The target is the bacterial cell division protein ZapA.

Target sequence: MAEVAIAINGRTFSIYCEDGQEQRVTDLSNYVDSRLKDIASAGAANSESHLLVLTSLMLSDEVFDLRQDLEGLSARLKNSEANQNDESEVAQVIDDLAQRIERLSARIKNAG

Starting nanobody, numbered sequentially along its chain: EVQLVESGGGLVQAGGSLRLSCVASGISIGNRIMAWYRQPPGNERDWVATIIGHFTVYADSVKGRFTVSRDNAKNTLYLQMNSLEPEDTATYYCWDLNEKIWGQGTLVTVSS

All structures and binding effects here are model predictions, and experiments might show something different.

## Design 1: p.Ile33Val

The nanobody's Ile33, in CDR1, rests against ZapA Met58. Shortening it to valine is predicted to diminish binding. Val33 still reaches Met58, so the contacts do not explain the drop. The starting nanobody remains the parent sequence, the best so far and the base for the next mutation.

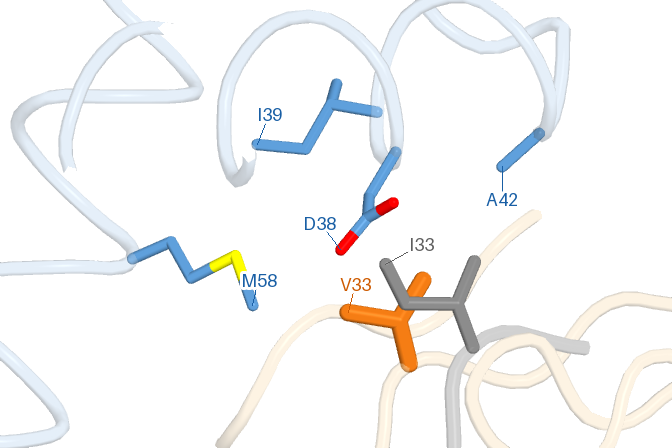
Close-up of p.Ile33Val, with the old side chain gray, the new one orange, and ZapA Asp38, Ile39, Ala42 and Met58 blue. Dashes in these pictures mark polar contacts in a single prediction; the description keeps to bonds found in a majority of the models.

## Design 2: p.Ile52Tyr

In the binder's CDR2, Ile52 packs against ZapA Ile39 and Met58. Tyrosine here diminishes predicted binding and is not kept. The variant cannot be placed confidently on the target; a bulky ring tipped with a hydroxyl may suit this hydrophobic patch poorly.

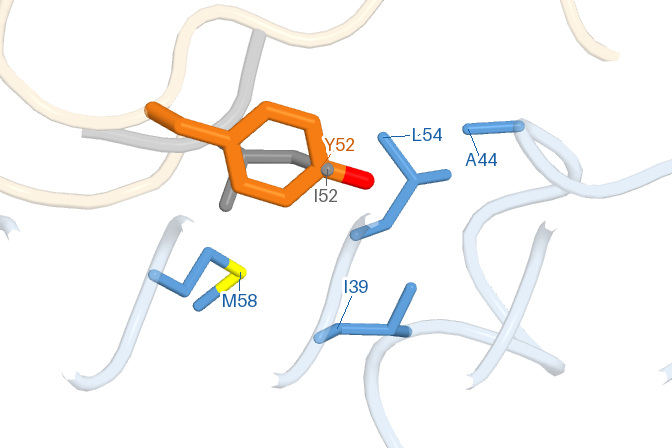
The p.Ile52Tyr site with ZapA Ile39, Ala44, Leu54 and Met58.

## Design 3: p.Val57Ile

Val57, also in CDR2, touches ZapA Ala44 and Leu54. Enlarging it to isoleucine is predicted to diminish binding, so valine stays. No reliable binding arrangement emerges. Since both residues are hydrophobic and branched, limited room is a plausible cause.

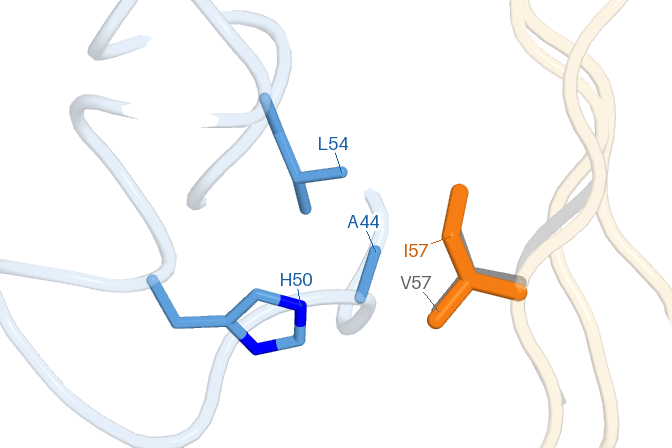
A view of p.Val57Ile beside ZapA Ala44, His50 and Leu54.

## Design 4: p.Ala35Lys

The binder's Ala35, in CDR1, only grazes ZapA Ala42. With lysine there, predicted binding is greatly diminished, and the mutation is dropped. The variant's position on ZapA is uncertain, but a long, charged side chain probably cannot fit where a methyl group sits.

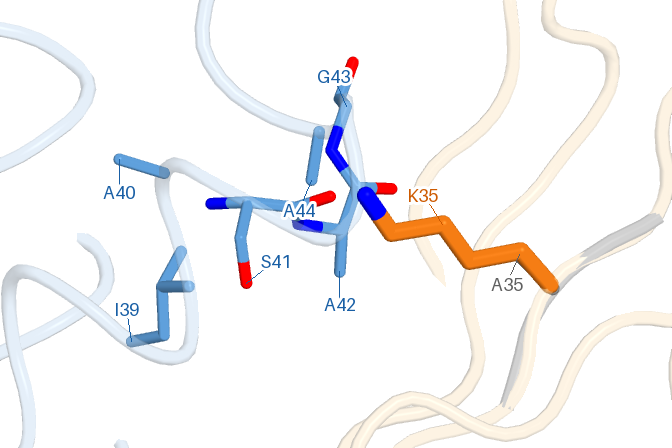
The p.Ala35Lys variant laid onto the parent's pose, with ZapA residues Ile39 through Ala44.

## Design 5: p.Ile52Gln

This mutation puts a polar amide in place of binder Ile52, which contacts ZapA Ile39 and Met58. It is predicted to diminish binding sharply, leaving the parent sequence unchanged. There is no dependable complex to inspect, though glutamine would likely pay to shed water without finding hydrogen-bond partners among these nonpolar side chains.

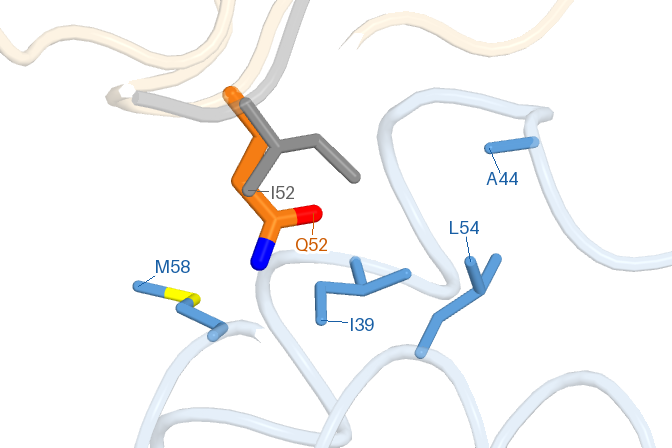
The p.Ile52Gln variant overlaid on the parent's pose, with ZapA Ile39, Ala44, Leu54 and Met58.

## Design 6: p.Leu97Ala

Leu97, in the binder's CDR3, lies against ZapA Asp38. Trimming it to alanine is predicted to boost binding, and this design becomes the parent sequence.

Ala97 still touches Asp38, and contacts appear elsewhere: binder Ile33 meets ZapA Ile39, binder Ala35 settles onto ZapA Ala42, and framework Tyr37 hydrogen-bonds to the backbone of ZapA Ser41. Removing hydrophobic bulk beside a charged residue may let the whole nanobody sit closer.

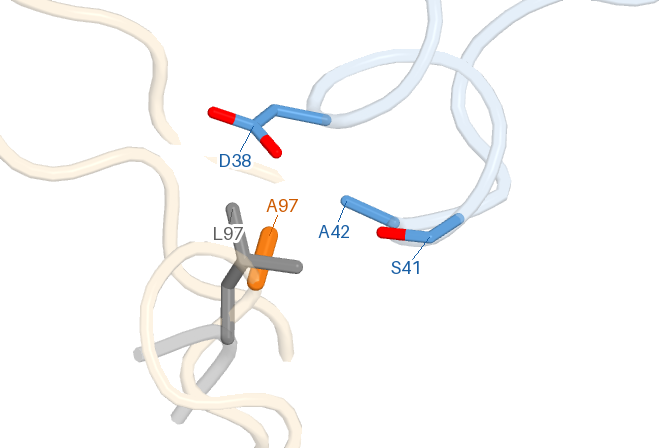
The p.Leu97Ala site with ZapA Asp38, Ser41 and Ala42.

## Design 7: p.Ile52Leu

In the new parent, binder Ile52 contacts ZapA Ile39, Leu54 and Met58. Leucine leaves predicted binding about the same and is not adopted. It keeps Ile39 and Met58, while both it and binder Val57 lose contact with Leu54. Similar size and hydrophobicity apparently suffice despite the different branching.

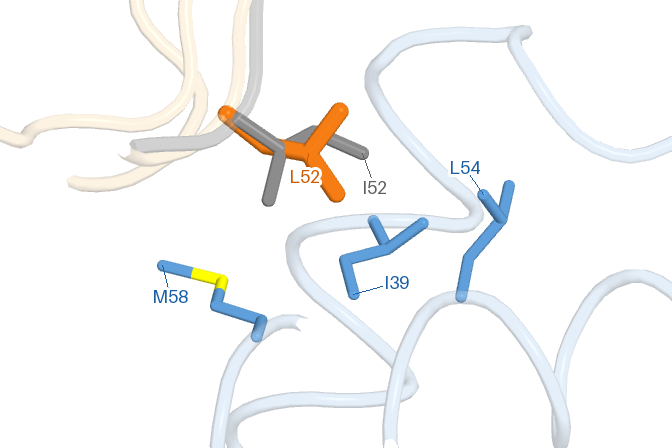
Close-up of p.Ile52Leu among ZapA Ile39, Leu54 and Met58.

## Design 8: p.Ala35Met

Binder Ala35 now rests on ZapA Ala42. Methionine is predicted to diminish binding severely, so alanine is retained. As with lysine, the complex cannot be modelled with confidence. That both a charged and a nonpolar long side chain fare badly points to size as the likely problem.

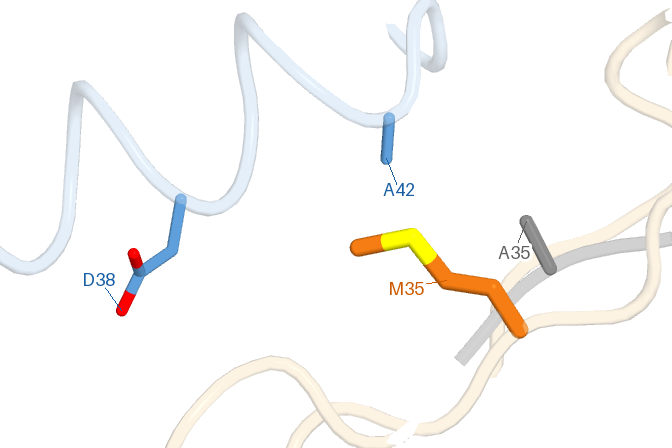
The p.Ala35Met site next to ZapA Asp38 and Ala42.

## Design 9: p.Asn98Pro

The binder's Asn98, in CDR3, forms a hydrogen bond with ZapA Asp38. Proline brings a predicted boost in binding and joins p.Leu97Ala in the parent sequence.

Pro98 gives up the hydrogen bond and only brushes Asp38, so direct contacts do not account for the gain. Its ring restricts the backbone, which might hold this short loop in a favorable shape.

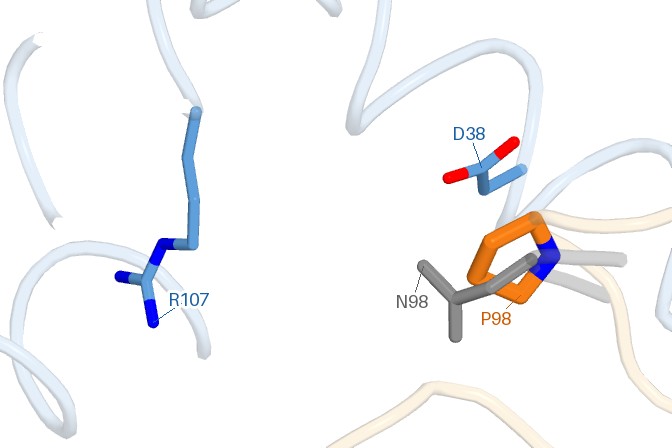
A view of p.Asn98Pro with ZapA Asp38 and Arg107.

## Design 10: p.Ile33Val

With both CDR3 mutations present, binder Ile33 touches ZapA Asp38, Ile39 and Met58. Valine is predicted to boost binding here, and it is carried forward.

Val33 keeps the same partners, and binder Pro98 now packs against Asp38. The identical mutation is unfavorable in design 1, so its effect depends on the surrounding sequence. Perhaps the altered CDR3 brings this position closer to the target helix, where a shorter side chain fits better.

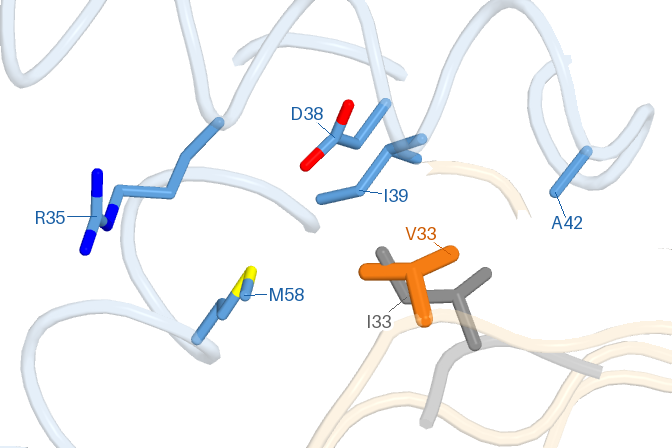
The p.Ile33Val site with ZapA Arg35, Asp38, Ile39, Ala42 and Met58.

## Design 11: p.Ser28Asn

Ser28, in the binder's CDR1, has no persistent contact with ZapA. Predicted binding is essentially unchanged with asparagine, and serine stays. Asn28 finds no steady partner either, probably because it lies outside the interface.

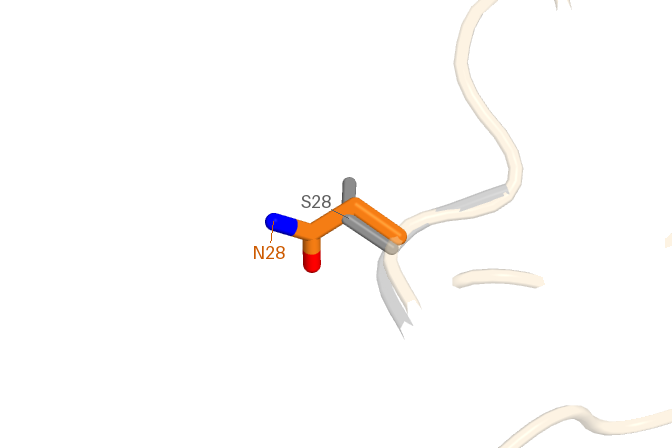
Close-up of p.Ser28Asn, with no ZapA residue near enough to draw.

## Design 12: p.Phe55Ile

The binder's Phe55, in CDR2, lies across ZapA Leu57 and Met58. Isoleucine makes little difference to predicted binding, so the parent sequence stands. Ile55 keeps Leu57 but loses Met58, while binder Val57 picks up ZapA Leu54. These changes in hydrophobic packing may roughly cancel.

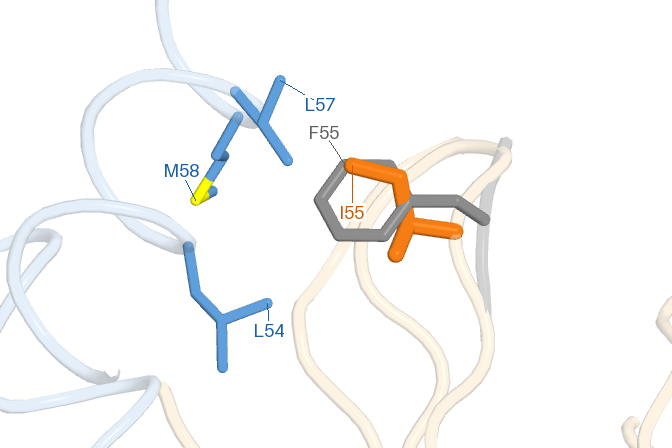
The p.Phe55Ile site beside ZapA Leu54, Leu57 and Met58.

## Design 13: p.Ser28Ile

Here binder Ser28, which lacks a stable target contact, becomes a hydrophobic isoleucine. Binding is predicted to stay level, and the mutation is not kept. Ile28 also makes no lasting contact, suggesting that polarity matters little this far from ZapA.

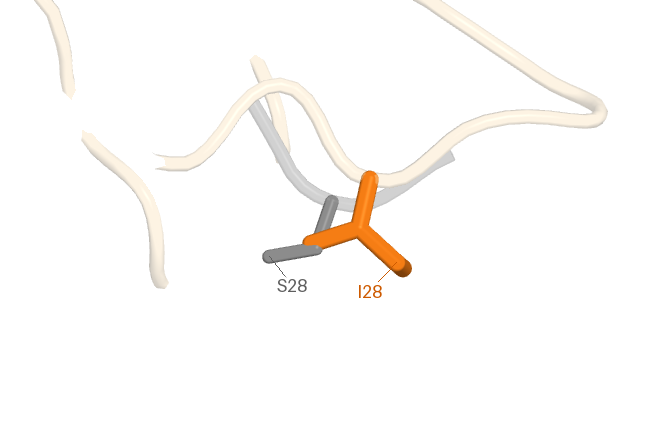
A view of p.Ser28Ile, with no target residue close enough to show.

## Design 14: p.Ile52Arg

Arginine replaces binder Ile52, which sits on ZapA Ile39, Leu54 and Met58. The change is predicted to diminish binding greatly and is discarded.

Arg52 forms salt bridges with ZapA Asp61 and Glu62 but keeps only Met58 from the hydrophobic patch. Binder Thr50 gains packing on ZapA Ala42, while the hydrogen bonds from binder Asn31 to ZapA Asp65 and from binder Trp95 to ZapA Ser41 disappear. The new charge pairs apparently cannot repay these losses.

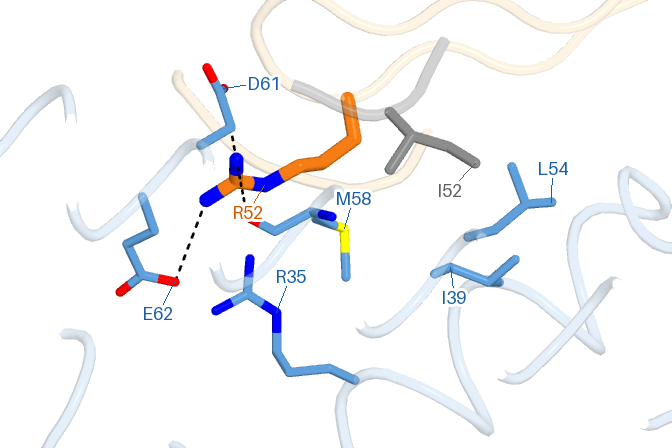
The p.Ile52Arg site with ZapA Ile39, Leu54, Met58, Asp61 and Glu62.

## Design 15: p.Ile52Trp

This design puts tryptophan where binder Ile52 meets ZapA Ile39, Leu54 and Met58. Predicted binding diminishes steeply, so isoleucine remains.

Trp52 reaches Leu54 and Met58 but not Ile39. Binder Phe55 shifts from ZapA Met58 to Asp61, and binder Asn31 loses its hydrogen bond to ZapA Asp65. The double ring is probably too large to fit without disturbing its neighbors.

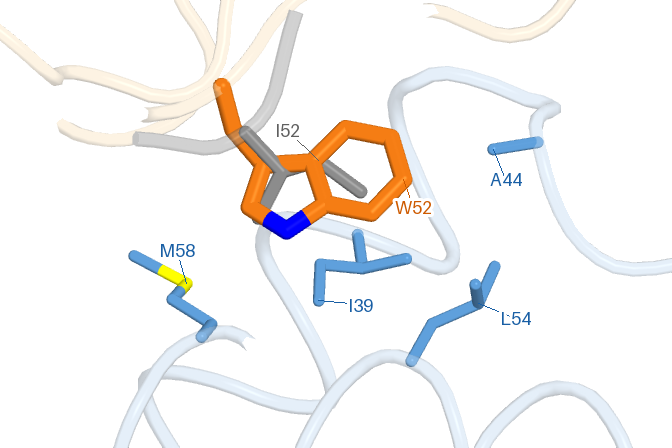
Close-up of p.Ile52Trp with ZapA Ile39, Ala44, Leu54 and Met58.

## Design 16: p.Ile52Phe

Phenylalanine takes the place of binder Ile52 against ZapA Ile39, Leu54 and Met58. No clear change in binding is predicted, and the parent sequence is retained.

Phe52 keeps all those partners. Binder Thr50 gains packing on ZapA Ala42, and binder Phe55 again trades ZapA Met58 for Asp61, so that shift alone is unlikely to explain the tryptophan result. A smaller, wholly nonpolar ring seems acceptable here. Tyrosine was tested on a different parent, so its hydroxyl cannot be blamed with certainty.

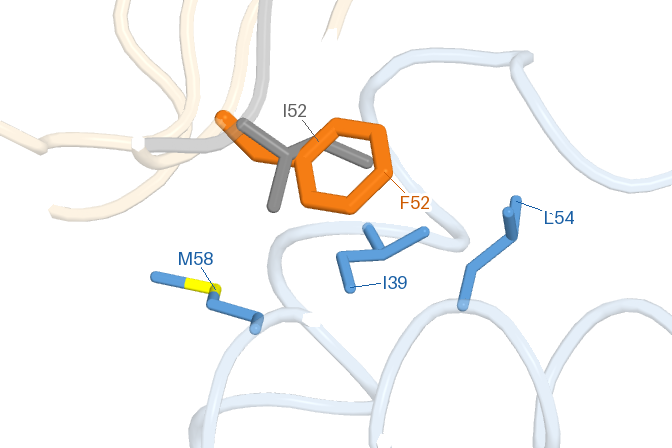
The p.Ile52Phe site among ZapA Ile39, Leu54 and Met58.

## What the predictions favor against ZapA

The best design overall is design 10, carrying p.Ile33Val + p.Leu97Ala + p.Asn98Pro. Together these mutations are predicted to boost binding greatly over the start, with moderate confidence in the modelled interface.

Final sequence: EVQLVESGGGLVQAGGSLRLSCVASGISIGNRVMAWYRQPPGNERDWVATIIGHFTVYADSVKGRFTVSRDNAKNTLYLQMNSLEPEDTATYYCWDAPEKIWGQGTLVTVSS

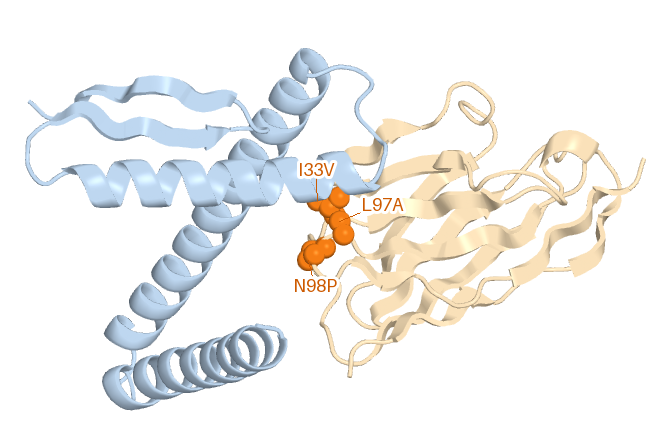
The whole final complex, with ZapA pale blue, the nanobody pale orange, and side chains that differ from the start as orange spheres.

The predictions favor hydrophobic coverage of ZapA Ile39, Leu54, Leu57 and Met58, supplied by binder Val33, Ile52 and Phe55. Position 52 does best with a nonpolar side chain of moderate size: isoleucine, leucine and phenylalanine are comparable. Position 55 accepts isoleucine as well as phenylalanine.

Along ZapA Asp38 to Ala44, compact binder residues are favored: Ala35, Val57, Ala97 and Pro98, with Val33 preferred once the CDR3 mutations are in place.

Polar contacts complete the modelled interface. Binder Tyr37, Trp47, Thr50 and Trp95 hydrogen-bond to the backbone of ZapA Ser41 to Gly43, while binder His54 and Asn31 bond to ZapA Asp61 and Asp65, respectively. These positions were not mutated, so their importance is inferred from the structure alone.

The predictions argue against long side chains at binder position 35, isoleucine at 57, and glutamine, arginine, tyrosine or tryptophan at 52, even where salt bridges are on offer. Neither substitution at position 28 brings a predicted benefit.